# Fitting a nanobody to a DksA/TraR zinc finger protein

The surface covered by this nanobody has two parts: a helical face that mixes charged and aliphatic side chains, and an exposed hydrophobic loop flanked by shorter helices. It belongs to a DksA/TraR C4-type zinc finger domain-containing protein from the Terrabacteria group.

Target sequence: MEATKISELRRALEQRQTEIQAEVDRMGDEIRSIGQDQGDEKGSLGNHFAEDGTNVTEAERLSTIGDDLREVLAQIEGAIGRLDDGTYGACQRCGKPINPERLEAFPYVAYDIDCQTILERENALRAGR

Starting nanobody: QVQLQESGGGLVQAGGSLRLSCAASEHLWDFIIMGWFRQAPGKEREFVAAITTIGDRTYYADSVKGRFTISRDNAKRTQYLQMSSLKPEDTAVYYCAAGNRPDYVDSPEEYKYWGQGTQVTVSS

Modelled complex:
């Protein structure tokens, strides 16, 4: 991979990482604020915990979205690390080169498609028994 | 409440053009993959197009290649599907979707969040 392409890719990944991290932080603050409203409900007849069920549902929804974004962050951080270490483009399971067309489509992937399929099957069998 | 909102659907004659828009909430705009799917009556939801949020790589179903163009406007948190040379077979409800799994851009299972859909009807 040419140095100019590596630099452009790194910049795009870093920009995306910054944007997602900021959103995750903002959502964390929002969830914390909702949690403070909930913190007194067991100790009193709570106007503030019973005001409306949408606060609890919203906190749960934000938490789920936040978990998804953290997963995206982990993939991006891994890809940036591999660019830094000079290992970018090698499958992290089998060590073989990842198909360049796959990397163009999904620059953050750590595995070739065969290894990704194996890992997903292993996870499904572990969860699905 | 609404995380993805499609607009721009309608009735158009064969050979015509239409531009669909999908406004995304700030929470969903940070996802890796944005896509369009469609569903005709009595059929399964099928892939139309997708665009990555990193590198702006575009993907199209064979049935729409050369006629449809997907794009996005980062400042407006909006993706677009420009449809040209429309055919009666393009008649369907079109759905905007967002997902964070990178392996199968054309599989609905890769997309966690969906809009409510916008009807496109192409008359002969």
């Amino acid at each position: 991979m040419e140095a100019t392409k590596i630099s452009e890719l790194r910049r795009a990944l870093e920009q995306r990482q910054t944007e997602i991290q900021a959103e995750v932080d903002r959502m964390g603050d929002e969830i914390r604020s909702i949690g403070q409203d909930q913190g007194d409900e067991k100790g009193s007849l709570g106007n503030h915990f019973a005001e409306d069920g949408t606060n609890v549902t919203e906190a749960e929804r934000l938490s789920t979205i936040g978990d998804d974004l953290r997963e995206v962050l982990a993939q991006i951080e891994g890809a940036i690390g591999r660019l830094d270490d000079g290992t970018y483009g090698a499958c992290q399971r089998c060590g073989k080169p990842i198909n360049p067309e796959r990397l163009e489509a999904f620059p953050y992937v750590a595995y070739d498609i065969d290894c990704q399929t194996i890992l997903e099957r292993e996870n499904a069998l572990r969860a699905g028994r | 409440q609404v995380q993805l909102q499609e607009s721009g659907g309608g009735l158009v004659q064969a050979g015509g053009s239409l531009r669909l828009s999908c406004a995304a909430s700030e929470h969903l705009w940070d996802f890796i993959i944005m896509g369009w799917f469609r569903q005709a009556p009595g059929k399964e939801r099928e892939f139309v197009a997708a665009i990555t949020t990193i590198g702006d790589r575009t993907y199209y179903a064979d049935s729409v290649k050369g006629r449809f163009t997907i794009s996005r406007d980062n400042a407006k948190r909006t993706q677009y599907l420009q449809m040209s040379s429309l055919k009666p077979e393009d008649t369907a409800v079109y759905y905007c979707a967002a997902g964070n799994r990178p392996d199968y851009v054309d599989s609905p299972e890769e997309y966690k969040y969906w809009g409510q859909g916008t009807q496109v009807t192409v008359s002969s």

All structures and changes in binding here come from computation, not experiment. Residues are numbered sequentially along each chain, without an antibody scheme. Each step mutates the working design, the best binder so far.

## The hydrophobic loop and its neighboring helices

Step 1 combines G55T in CDR2 with D103Y in CDR3. G55 has no lasting contact, while D103 pairs with target R102 and touches I113 but lies near the like-charged E120. The variant is predicted to enhance affinity and becomes the working design. T55 meets target P107 and hydrogen-bonds to the E104 backbone; Y103 lies along target Q116, T117 and E120. Added contact and relieved repulsion may both contribute.

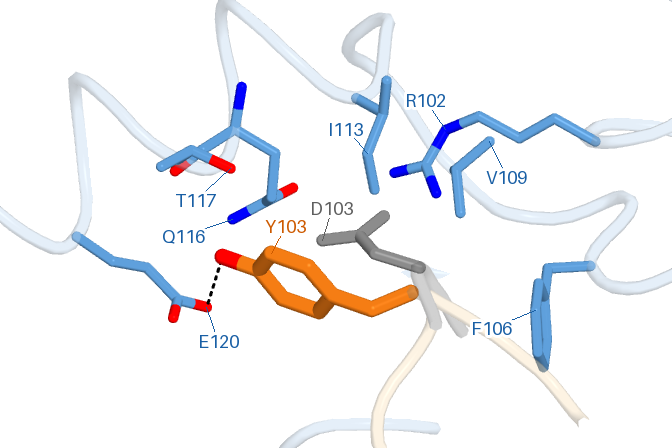
D103Y beside target R102, Q116 and E120, with the old side chain gray, the new orange and the target blue. These views use one predicted model apiece and draw its polar contacts as dashes; the discussion ignores those that don't recur across predictions.

Step 2 makes D30A, T52D and P102I, one in each CDR. D30 pairs with target R16 near acidic E19 and E23, T52 touches target A105, and P102 meets target F106, Y108 and V109. With these mutations the complex is expected to be more stable, so all are kept. A30 retains a backbone bond to target R16, D52 hydrogen-bonds to target Y108, and I102 contacts both aromatic rings. Removing repulsion at position 30 may outweigh losing its salt bridge.

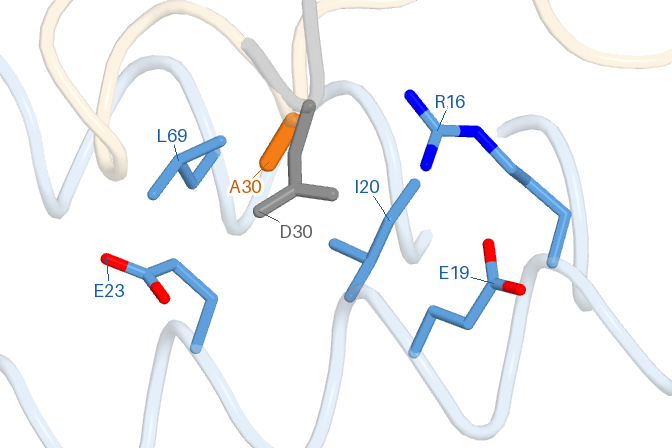
D30A among target R16, E19 and E23.

Step 3 tests D52T alone, removing the carboxylate bonded to target Y108. Modeling suggests that the binder loses much affinity, so D52 stays. The threonine returns to target A105 and the binder shifts, losing hydrogen bonds elsewhere. In this design, the bond to target Y108 appears to steady the pose.

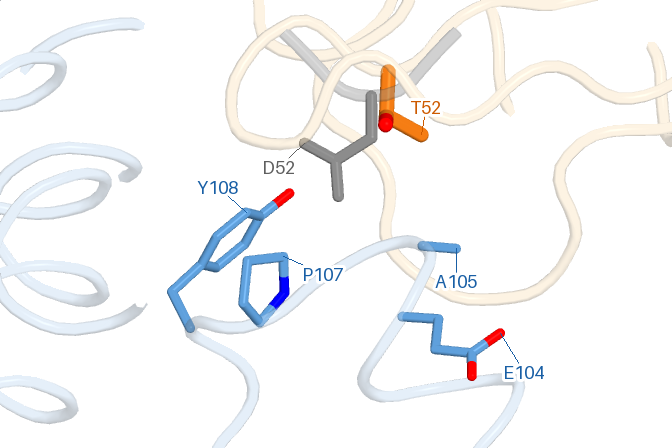
D52T near target A105 and Y108.

Step 4 introduces H27M, Y103W and Y113N. H27 hydrogen-bonds to target E23 and E30, Y103 touches target Q116, and Y113 engages target I65 and D68. The modeled complex is far weaker, and the mutations are dropped. No reliable binding geometry emerges, so blaming lost hydrogen bonds is only conjecture.

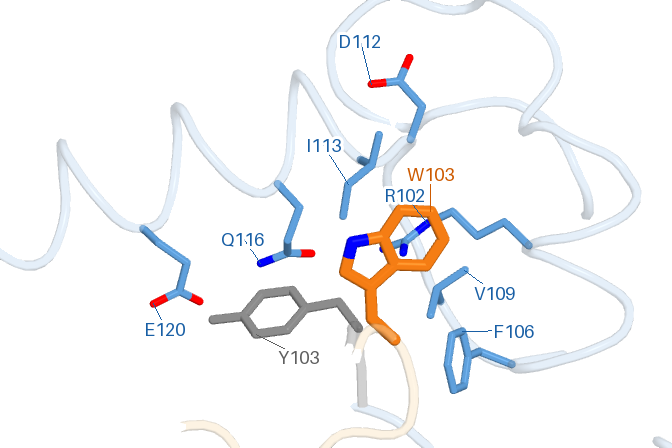
Y103W, overlaid on the earlier pose, near target I113, Q116 and E120.

## CDR1 and the helical face

Step 5 makes F31L, where the ring rests against target I65, D68 and L69. What we see in the prediction is tighter binding, and L31 is kept. Leucine still reaches target D68 and L69, while binder L28 now meets target I65. The smaller side chain probably lets CDR1 settle better against the helix.

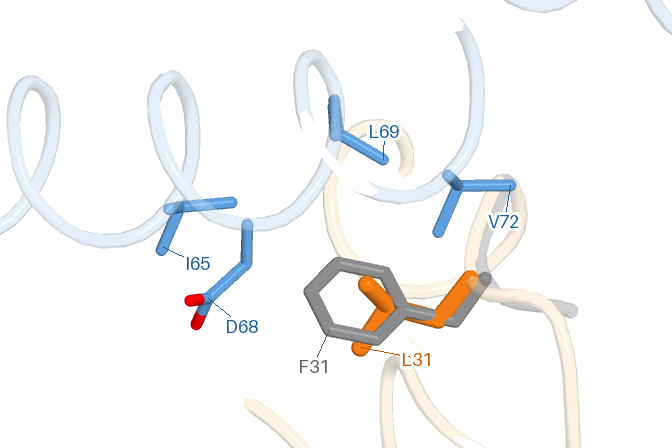
F31L against target I65, D68 and L69.

Step 6 combines A30V, Y59E and N100Y. A30 touches target E23 and L69, Y59 engages target F106 and the A105 backbone, and N100 hydrogen-bonds to target D68 and E71. Binding is predicted to weaken, so the working design stands. V30 and Y100 add contacts, but E59 only grazes target A105. Losing the tyrosine's hold on the loop may outweigh those additions.

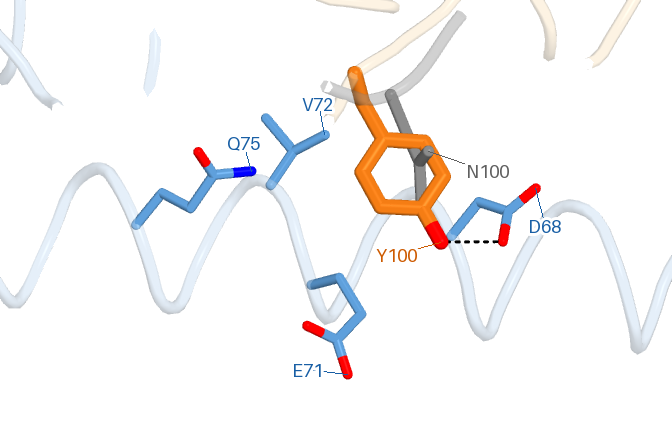
N100Y beside target D68, E71, V72 and Q75.

Step 7 brings together A30L, D52T and I54Q. A30 sits by target R16, E23 and L69, D52 bonds to target Y108, and I54 contacts target A12, L13, R16, I76 and Y108. This variant is computed to enhance affinity and is carried forward. L30 spreads across target E19, I20 and E23, T52 meets target F106, and Q54 hydrogen-bonds to the target A12 backbone. Since D52T alone is harmful, its companions apparently offset the cost or change what position 52 needs.

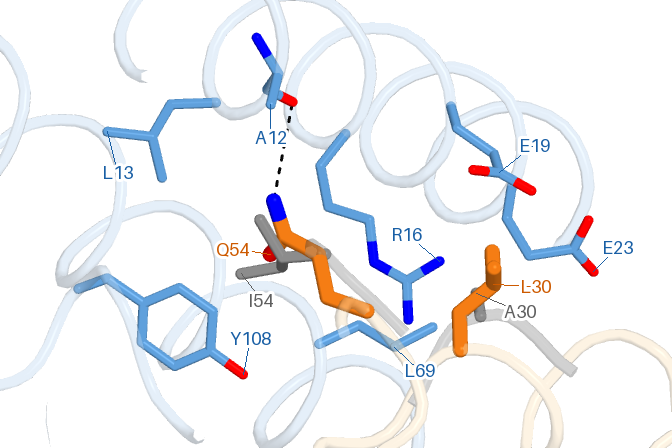
I54Q and A30L near target A12, R16, E19 and E23.

Step 8 makes E26R, L31I and Y103T. E26 lies against target E23, L31 against target D68 and L69, and Y103 along target I113, Q116 and E120. The complex is expected to be much less stable, and the set is discarded. The binder cannot be placed reliably. Any relief of repulsion may be overwhelmed by β-branching at 31 or loss of the ring at 103.

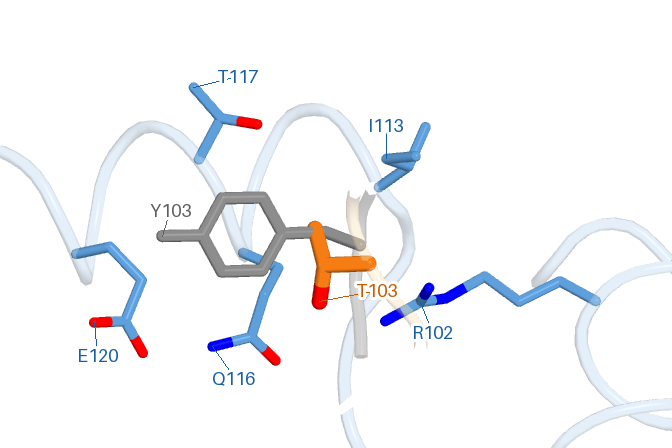
Y103T, overlaid on the earlier pose, beside target I113, Q116 and E120.

Step 9 tests H27V, replacing a histidine that hydrogen-bonds to target E23 and touches M27. Modeling suggests a loss of affinity, so H27 stays. Valine reaches target M27, I65 and L69, but this extra hydrophobic contact seems not to repay the missing hydrogen bond.

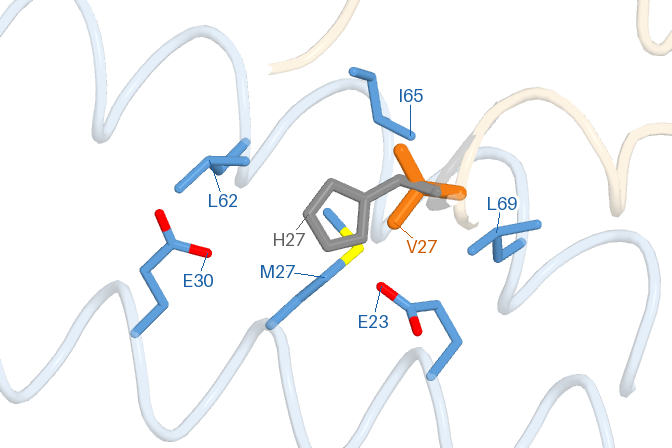
H27V among target E23, M27, I65 and L69.

Step 10 pairs L30D with I33F. L30 covers target E19, I20 and E23, whereas I33 just brushes target F106. The predicted complex is far weaker, and neither mutation is kept. There is no dependable structure to inspect, but aspartate plausibly restores repulsion from the target's glutamates, and phenylalanine may crowd the loop.

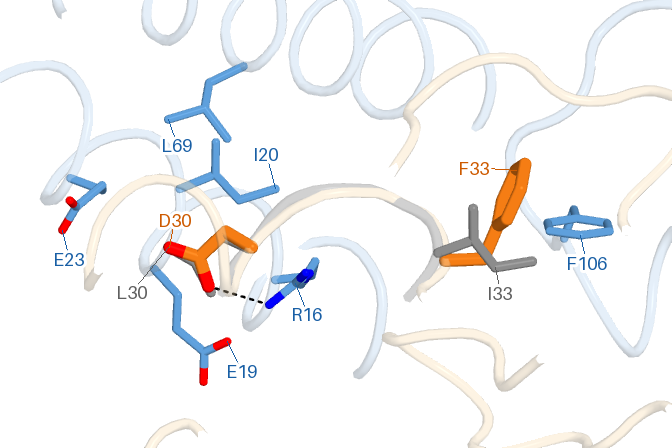
L30D and I33F with target E19, I20, E23 and F106.

Step 11 introduces E26D, L31K and I32Y. E26 adjoins target E23, L31 touches target D68 and L69, and I32 sits among target V72, F106 and Y108. We see much looser binding in the prediction and keep the working design. The variant's placement is uncertain; a buried charge at 31 or excess bulk at 32 could be responsible.

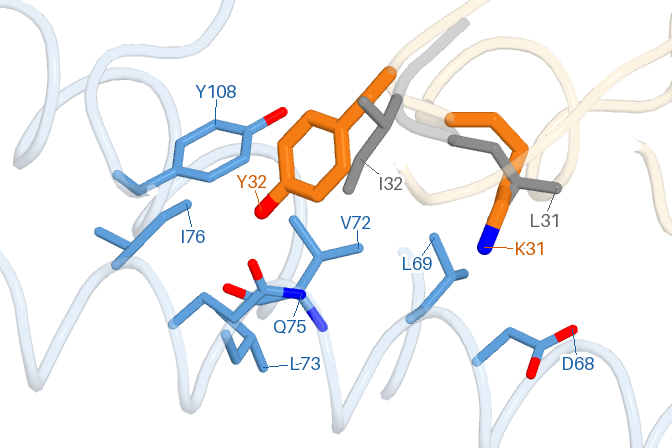
I32Y and L31K, overlaid on the earlier pose, near target D68, L69, V72 and Y108.

## Around the loop and along CDR3

Step 12 makes R57S and Y104H. R57 forms a salt bridge with target E104, and Y104 leans on target I113. Binding is predicted to stay about the same, and the pair is not adopted. S57 keeps a contact with target A105, while H104 only skims target T117. The original contacts therefore seem to contribute little.

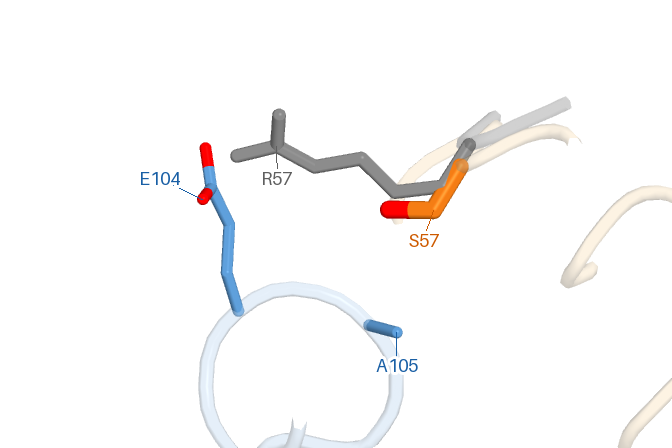
R57S beside target E104 and A105.

Step 13 tests T52F, where threonine touches target F106. The mutation is predicted to reduce affinity and is dropped. The ring meets target A105 instead, and binder Q54 exchanges its bond to the target A12 backbone for other contacts. The added bulk probably disturbs the seating of CDR2.

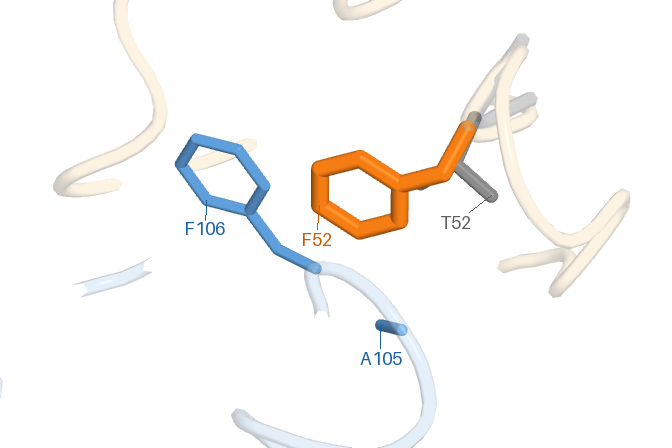
T52F near target A105 and F106.

Step 14 makes I33V, shortening a CDR1 side chain that scarcely reaches target F106. The complex is expected to be about as stable as before, and I33 remains. Valine makes no persistent contact, suggesting that this position supplies little direct binding.

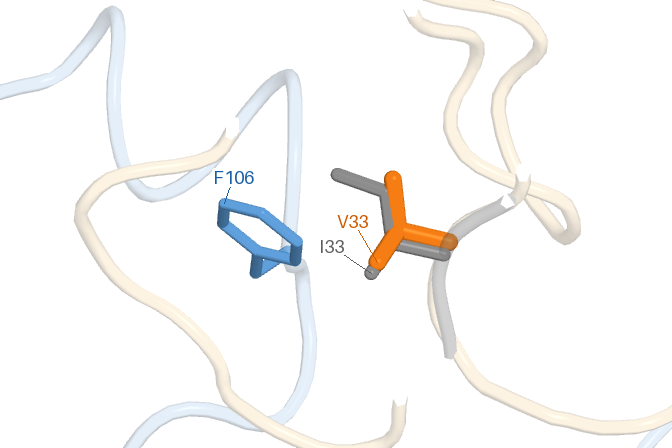
I33V near target F106.

Step 15 tests K112R at a salt bridge with target D68. Modeling suggests that the binder retains its affinity, and K112 stays. Arginine preserves the bridge and also touches target T64, so either positive side chain appears to serve.

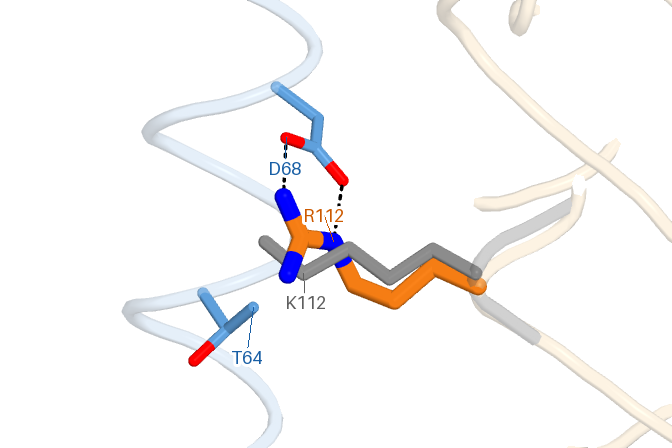
K112R beside target T64 and D68.

Step 16 combines I32V and Y103F. I32 contacts target V72, F106 and Y108, and Y103 contacts target I113, Q116 and E120. The modeled complex is hardly different in strength, leaving the working design unchanged. V32 loses target Y108, while F103 keeps the tyrosine's partners and adds target T117. The ring at 103 probably matters more than its hydroxyl.

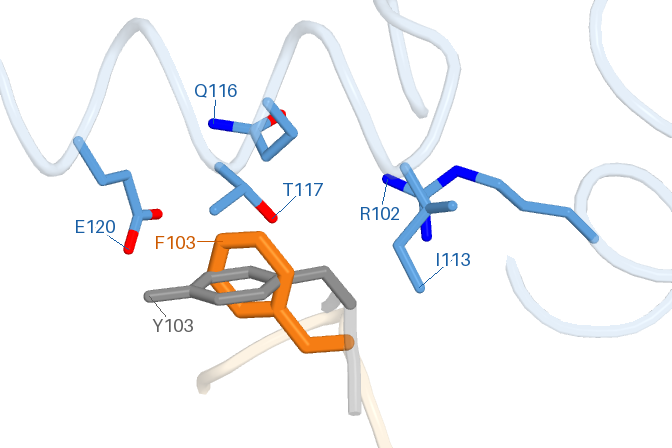
Y103F along target I113, Q116, T117 and E120.

Step 17 introduces L31E, I102L and Y104K. L31 rests on target D68 and L69, I102 on target F106 and V109, and Y104 on target I113. The prediction shows far looser binding, and the set is rejected. No trustworthy arrangement is found. Glutamate beside target D68 is a reasonable suspect, although its effect is not isolated.

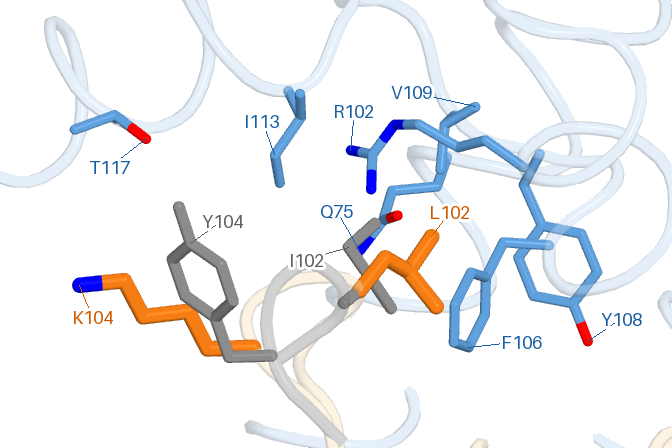
I102L and Y104K, overlaid on the earlier pose, near target F106, V109 and I113.

## The whole interface

The best design comes from step 7 and is predicted to bind far better than the starting nanobody. Its net mutations are D30L, F31L, I54Q, G55T, P102I and D103Y.

Final sequence: QVQLQESGGGLVQAGGSLRLSCAASEHLWLLIIMGWFRQAPGKEREFVAAITTQTDRTYYADSVKGRFTISRDNAKRTQYLQMSSLKPEDTAVYYCAAGNRIYYVDSPEEYKYWGQGTQVTVSS

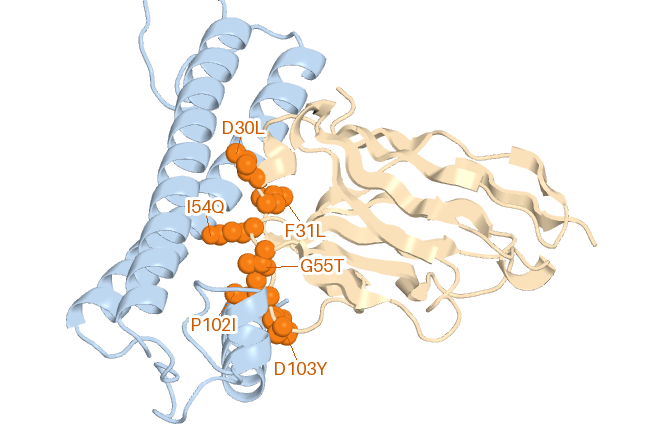
The final complex, with the target pale blue, the binder pale orange and mutated side chains as orange spheres.

On the helical face, the predictions favor aliphatic binder residues at 30, 31 and 32, with H27 hydrogen-bonding to target E23. Single mutations support L31 and H27; most other preferences are inferred from combinations. Around the target loop, they favor hydrogen-bonding side chains at binder 54 and 55 and isoleucine at 102, with an aromatic ring at 103 against the adjoining helix. Position 52 does best when small, with aspartate or threonine depending on its neighbors. Target D68 is met by binder Y113 and either lysine or arginine at 112.

The predictions tolerate the R57S and Y104H pair, as well as valine at 33. They disfavor a large ring at 52 and, less certainly, acids at 30 or 103, charge at 31, and aromatic bulk at 32 or 33.